The target is a lasso peptide biosynthesis PqqD family chaperone.

Target sequence: MALHLRPDASTTDTEYGTVLLDEATGRYWQLNATASLALRTLLAGGTVDQAADALTEGYAVDAERARADVERLLTGMRAAKVVRG

Starting minibinder: MDFTEFRPVEEPEVVPARDPDREIVLHELEDEDGRYHLLAAVARDDASGRARLVARLHLDATGRRVSASELSDDARAAAERFADERGLRLRR

The two are predicted to dock like this:
């Protein structure tokens, strides 16, 4: 299932990454540059593998670490209840 | 890669927006270690209660202003007062 922000969540780019706001609760998170890229890829309909590929192409990260990092990001965002899918 | 929650430092300041159906809510935020300060302006519709991020100032640990994506004159003036009251510095 494709990843979506929950209706009350929104993102805005910063000089240092992305800020995610949960508009219902007022909670805020910072994503750094690599997390921001992974999230953008997933929200565009990409798979975990495609987000991991984007990380290995853009940063000095091997494929196994990139995939693990993307999965860790997803786990964290789901636990924060800011995404669905 | 990092996904870090910011926490409010104190109660947000609410100021009227130029649009009478909206208000601007200013949040001062820090991460759980107290190292980041983010000043966010959120416009809120009074009819629906929905909020959206309309502008933000991201202050690093030194309190210097970083770029804002959208910042109306009302939001800027309120953010400058809000920062001044807290001893934070904004850069031109």
């Amino acid at each position: 299932m494709a990843l979506h922000l929950r209706p009350d969540a929104s993102t805005t780019d910063t000089e240092y990454g992305t800020v995610l706001l949960d508009e219902a609760t007022g909670r805020y998170w910072q994503l750094n540059a690599t997390a921001s890229l992974a999230l953008r890829t997933l929200l565009a309909g990409g798979t975990v593998d495609q987000a991991a590929d984007a990380l290995t192409e853009g940063y000095a990260v091997d494929a196994e670490r990139a995939r693990a990092d993307v999965e860790r990001l997803l786990t964290g965002m789901r636990a924060a209840k800011v995404v669905r899918g | 890669m990092d996904f870090t929650e910011f926490r409010p430092v104190e109660e947000p300041e609410v100021v009227p927006a130029r649009d009478p159906d909206r208000e601007i809510v200013l949040h001062e935020l820090e991460d759980e270690d107290g190292r980041y300060h983010l000043l966010a302006a959120v416009a809120r519709d009074d009819a629906s209660g929905r909020a959206r991020l309309v502008a933000r100032l991201h202050l690093d640990a030194t309190g210097r202003r970083v770029s804002a994506s959208e910042l109306s004159d009302d939001a800027r003036a309120a953010a400058e007062r809000f920062a001044d009251e807290r001893g934070l510095r904004l850069r031109r």

All structures and binding effects here are computed rather than measured, so they may be mistaken.

Step 1. What happens when the binder takes M1T in its opening loop, with A40F and V66Y in strands 4 and 6?

Prediction: Predicted binding is weaker. Binder Met1 had nestled among target helix residues, including Ala35 and Leu73, which threonine may be too short to reach. Binder Ala40 and Val66 had met target Tyr28 and Tyr16. The variant cannot be placed reliably, so the cause is uncertain, and the starting design stays.

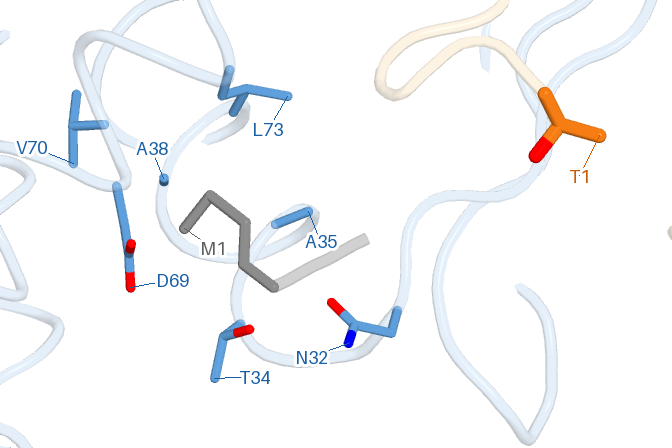
M1T overlaid on the earlier pose near target Ala35 and Leu73, with the old side chain gray, the new one orange and target residues blue. In every panel, a dashed line is a polar contact in that particular model; the description keeps to bonds found in a majority of the models.

Step 2. How do D45R and A51K, in binder strands 4 and 5, affect binding?

Prediction: The variant is predicted to bind more tightly, and both changes are kept. Binder Lys51 forms a salt bridge with target Glu23, which alanine only grazed, and binder Arg45 just reaches target Asp8. Positive charge probably suits this acidic patch, though the binder also shifts position.

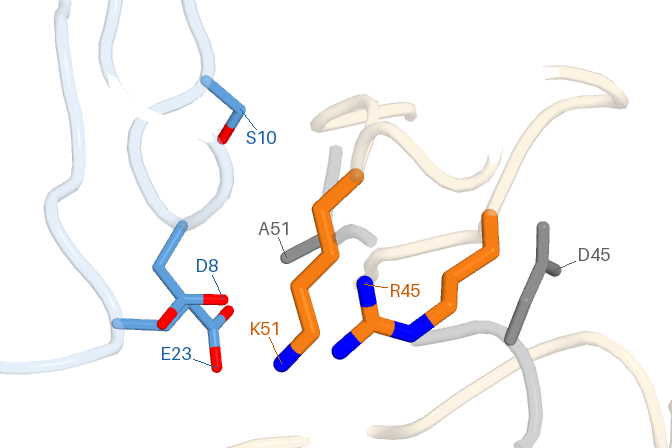
A51K and D45R near target Asp8 and Glu23, with the old binder overlaid on the new pose.

Step 3. What follows from P8Y and R50V in strands 1 and 5?

Prediction: Predicted binding is much weaker, so neither is kept. Binder Pro8 had rested against target Gly26 and Arg27, while binder Arg50 hydrogen-bonded to the backbone of target Leu5. Valine's side chain cannot make that bond, but there is no dependable structure to apportion the loss.

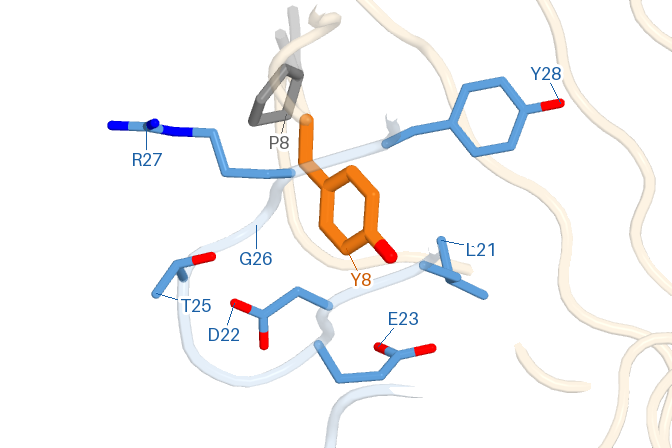
P8Y beside target Gly26, Arg27 and Tyr28.

Step 4. Suppose strand 1 takes F6P and P8L instead?

Prediction: This design is predicted to bind far more weakly and is dropped. Binder Phe6 had paired backbones with target Tyr28 and laid its ring against Tyr28 and Gln30. Proline lacks a backbone amide hydrogen and may disrupt that pairing, although the new arrangement is uncertain and binder Pro8 is lost too.

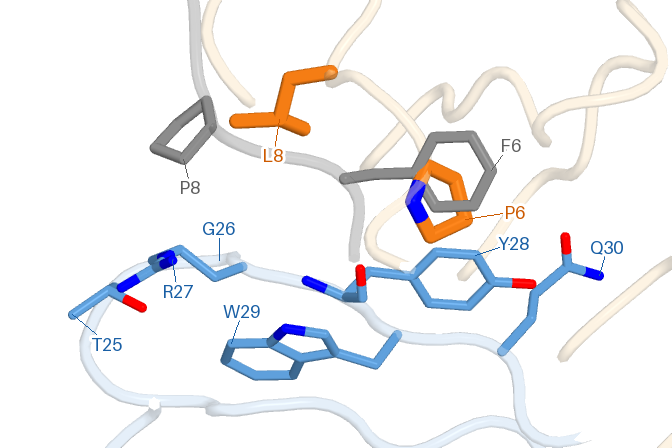
F6P and P8L along target residues Thr25 to Gln30.

Step 5. How does the binder fare with D2E in the opening loop and R7P in strand 1?

Prediction: It is predicted to bind more weakly, and both changes are discarded. Binder Asp2 had made backbone hydrogen bonds with target Asn32. Replacing binder Arg7 removes a like charge near target Arg27, but proline may distort the strand. No trustworthy pose is available to check this.

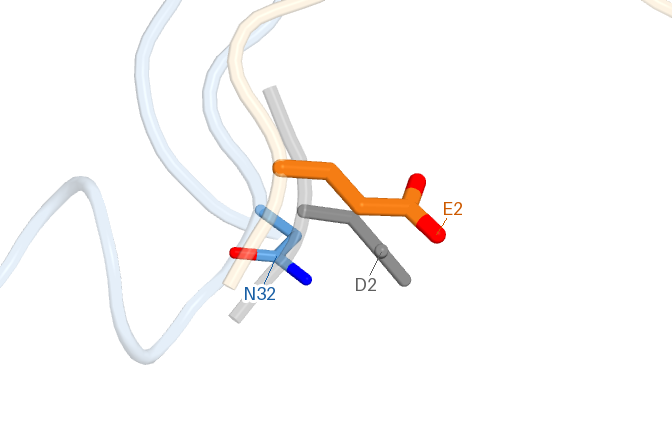
D2E next to target Asn32.

Step 6. What do K51F and R52I do in strand 5?

Prediction: Predicted binding is much stronger, making this the best design so far. Binder Phe51 gives up lysine's salt bridge but lies across target Asp8, Ala9, Ser10, Leu21 and Glu23, and pairs backbones with Pro7. Binder Arg45 now bridges to target Glu23. Binder residue 52 only skims target Ser10 before and after, so the ring seems the likelier contributor, though this step does not separate them.

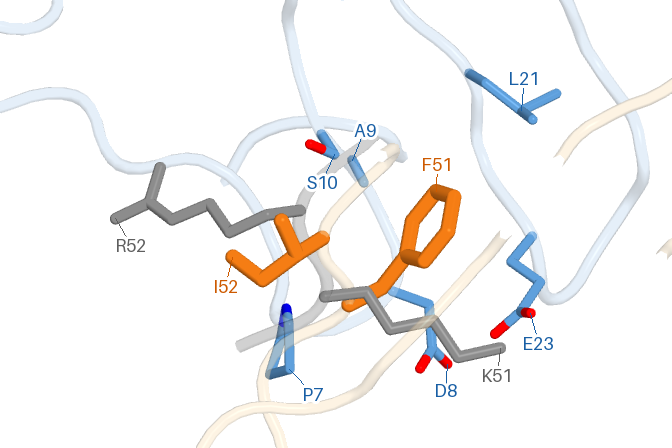
K51F and R52I near target Pro7 to Ser10, Leu21 and Glu23.

Step 7. Which way does binding move with E23G and G49N in binder strands 3 and 5?

Prediction: Much weaker binding is predicted, and neither change stays. The binder's Glu23 had sat near the target's like-charged Glu23, and binder Gly49 had no lasting contact. These contacts do not explain the loss, and the variant's placement is unresolved.

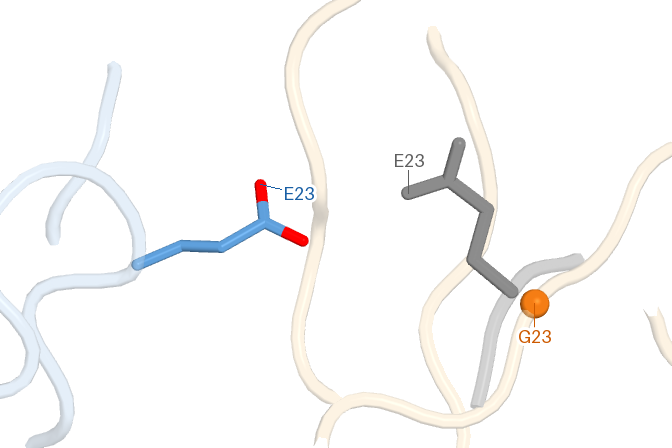
Binder E23G overlaid on the earlier pose beside target Glu23.

Step 8. What is the effect of F6L with F51Y?

Prediction: The pair is rejected, as predicted binding is far weaker. Binder Leu6 keeps its hold on target Tyr28 but misses Gln30. Binder Tyr51 touches only target Glu23, losing the backbone bond to Pro7 and the broad packing. Either loss could matter.

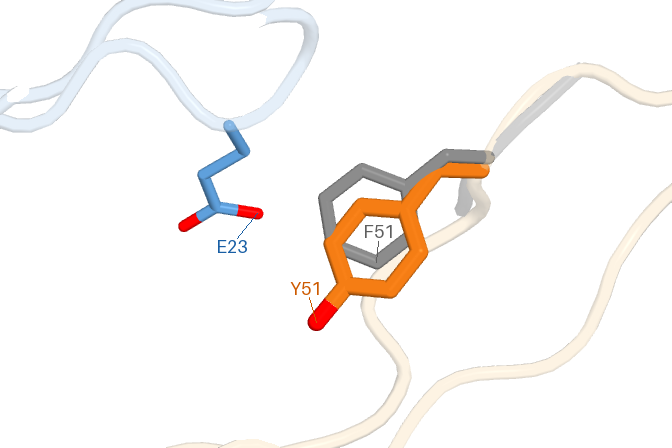
F51Y near target Glu23, with the old binder overlaid on the new pose.

Step 9. What about F6W together with H58L in strand 5?

Prediction: The binder is predicted to bind much more weakly, so both are set aside. Binder Trp6 adds contact with target Val19 and a hydrogen bond to Gln30, but binder Leu58 loses histidine's bond to target Gln30 and its packing against Tyr28. The binder shifts, and its Pro8 leaves target Gly26 and Arg27. Local gains may come at the expense of overall fit.

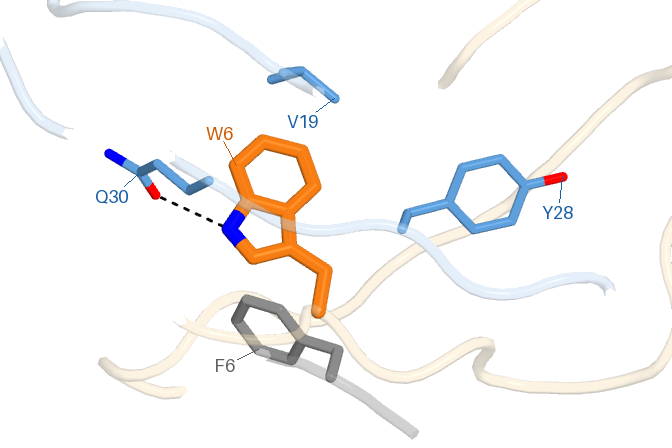
F6W among target Val19, Tyr28 and Gln30.

Step 10. How do F3W, H27Q and R56W, in strands 1, 3 and 5, act together?

Prediction: Predicted binding is stronger, and all three carry forward. Binder Trp3 trades target Trp29 for Met77 while retaining Leu31, Arg72 and Leu73. Binder Gln27 hydrogen-bonds to the backbone of target Gly26, which histidine hardly reached. Binder Trp56 extends its contact from target Val19 to Thr12 and Thr14. Fuller packing and the new bond may both help.

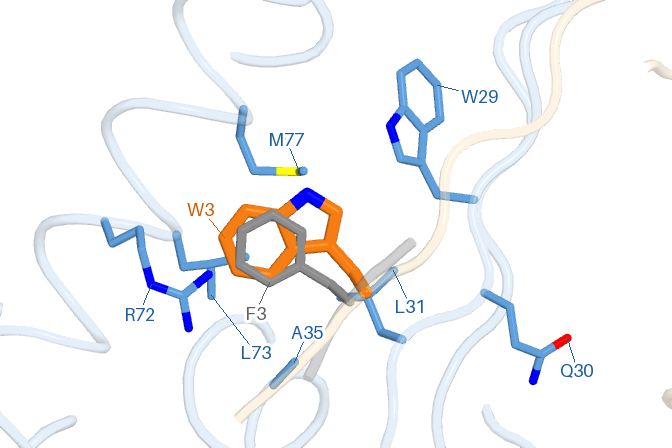
F3W among target Leu31, Arg72, Leu73 and Met77.

Step 11. What if strand 1 now takes W3F and F6L?

Prediction: This variant is predicted to bind more weakly and is not kept. Binder Phe3 touches the same residues as tryptophan, though with a smaller ring, and binder Leu6 again misses target Gln30. Less buried surface is a plausible cause.

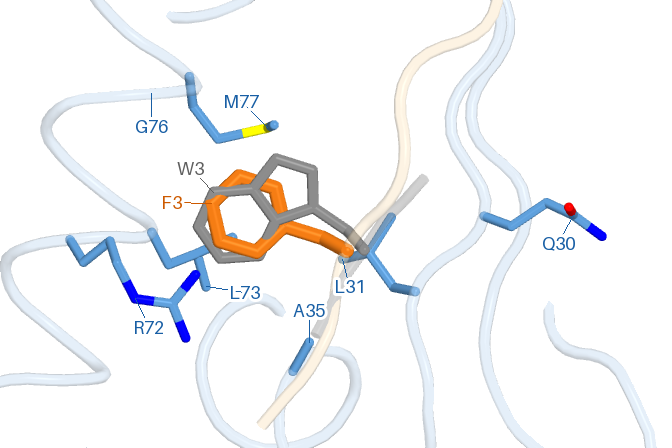
W3F beside target Leu31, Leu73 and Met77.

Step 12. Where do the binder changes W3F, E23Y and F51Y lead?

Prediction: Predicted binding is far weaker, leaving the best design so far unchanged. Binder Phe3 swaps target Met77 for Trp29, and binder Tyr23 replaces a like-charge pairing with a hydrogen bond to target Glu23. Binder Tyr51 loses only target Ala9. These modest differences hardly explain the drop, though tyrosine's hydroxyl may be unwelcome at position 51.

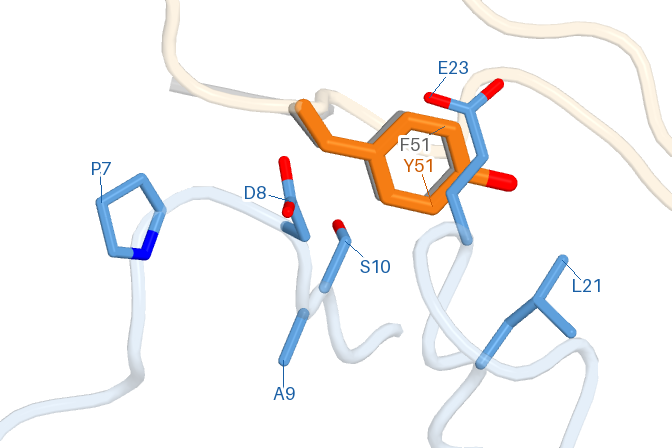
F51Y near target Pro7, Ala9, Leu21 and Glu23.

Step 13. How does strand 5 respond to F51V and L53F?

Prediction: Weaker binding is predicted, and the pair is dropped. Binder Val51 keeps the backbone bond to target Pro7 but loses Ala9, Ser10 and Leu21, presumably because it is smaller. Binder Phe53 touches target Ser10 and Leu21 but lacks leucine's backbone bond to Ser10 and contact with Thr12.

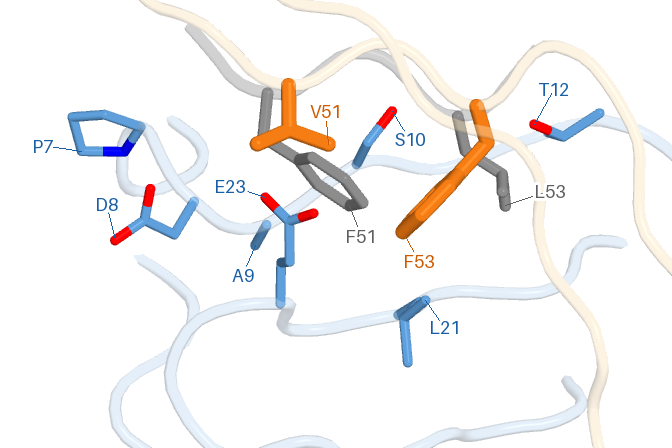
F51V and L53F near target Ser10, Thr12 and Leu21.

Step 14. What comes of combining W3F and F51K?

Prediction: The design is predicted to bind much more weakly and is discarded. Binder Lys51 regains its salt bridge to target Glu23 but loses Pro7, Ala9 and Leu21, while binder Phe3 loses target Arg72 and Met77. Binder Arg45, Arg50 and Leu53 each lose a polar interaction too. One salt bridge apparently cannot repay all this.

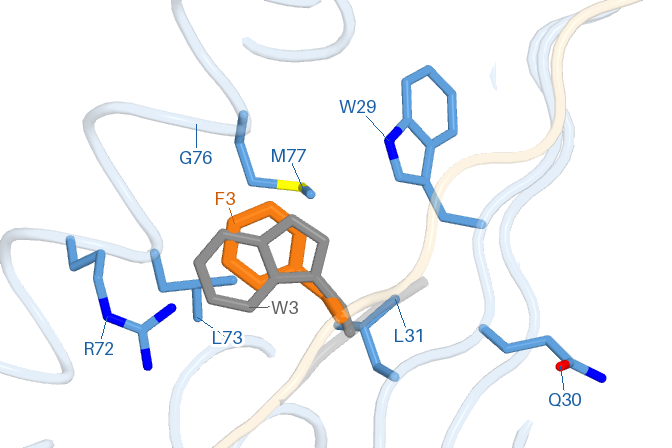
W3F near target Leu31, Arg72 and Leu73.

Step 15. What results from V14R in strand 2 with W56R?

Prediction: The binder is predicted to bind more tightly, and both changes stay. Binder Arg14 forms a salt bridge with target Glu23, where valine made no consistent contact. Binder Arg56 keeps target Thr12 and Val19 but loses Thr14, and binder Trp3 slips off target Met77. The added charge pairing may outweigh the lost packing.

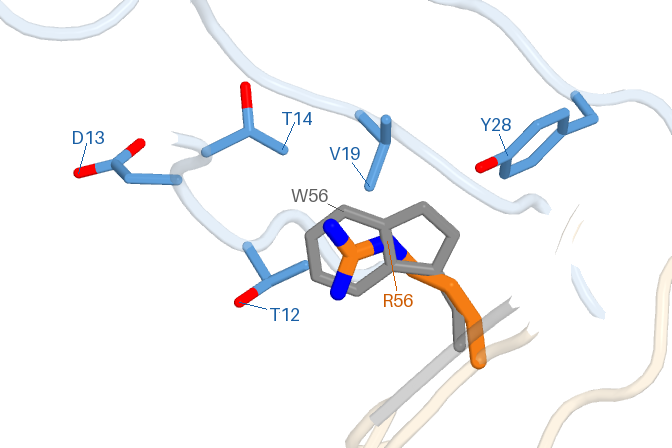
W56R beside target Thr12, Thr14 and Val19.

Step 16. What happens with L39F and R45W in strand 4?

Prediction: Predicted binding is much weaker, and neither is adopted. Tryptophan cannot reproduce binder Arg45's salt bridges to target Asp8 and Glu23. Phenylalanine may crowd the spot where binder Leu39 met target Leu21 and Tyr28. Without a reliable structure, both explanations are tentative.

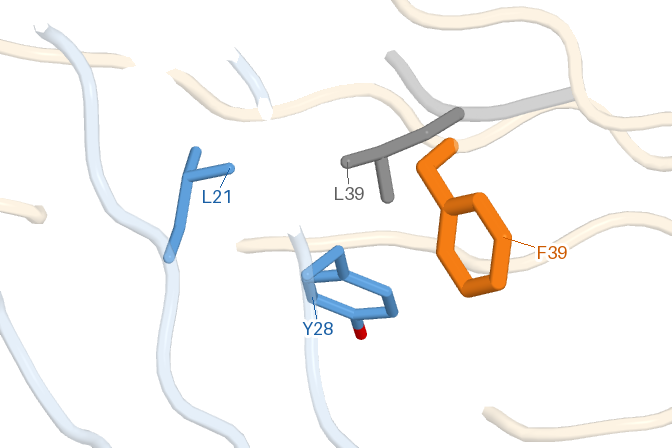
L39F overlaid on the earlier pose beside target Leu21 and Tyr28.

The best design overall comes from step 15. It differs from the start by F3W, V14R, H27Q, D45R, A51F and R52I, and is predicted to bind far more tightly.

Final sequence: MDWTEFRPVEEPERVPARDPDREIVLQELEDEDGRYHLLAAVARRDASGRFILVARLHLDATGRRVSASELSDDARAAAERFADERGLRLRR

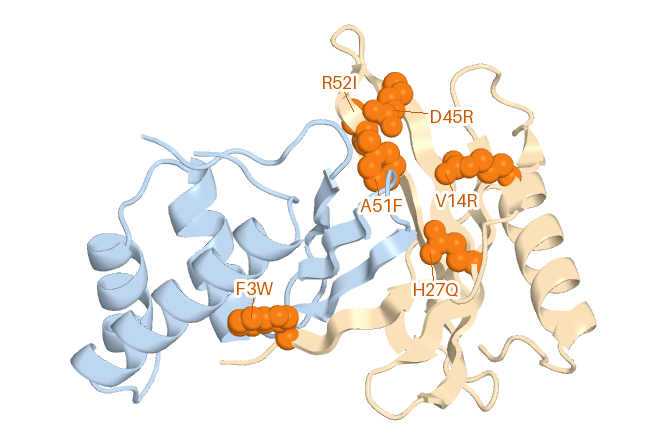
The final complex, with the target pale blue, the binder pale orange and side chains that differ from the start as orange spheres.

The predictions favor a binder that makes backbone hydrogen bonds along two stretches: binder positions 2, 4 and 6 with target Asn32, Gln30 and Tyr28, and positions 51 and 53 with target Pro7 and Ser10. Around these they favor hydrophobic side chains, with binder Met1 and Trp3 against the target's helices, phenylalanine at 6 and 51, proline at 8, and leucine at 39 and 53. Arginines at 14 and 45 complement the acidic patch around target Glu23, while binder Gln27 and His58 supply hydrogen bonds.

They disfavor variants that put proline at 6 or 7, replace either phenylalanine, or trade the polar interactions at 45, 50 or 58 for hydrophobic side chains. Because every step combines changes, each single-position preference remains an inference.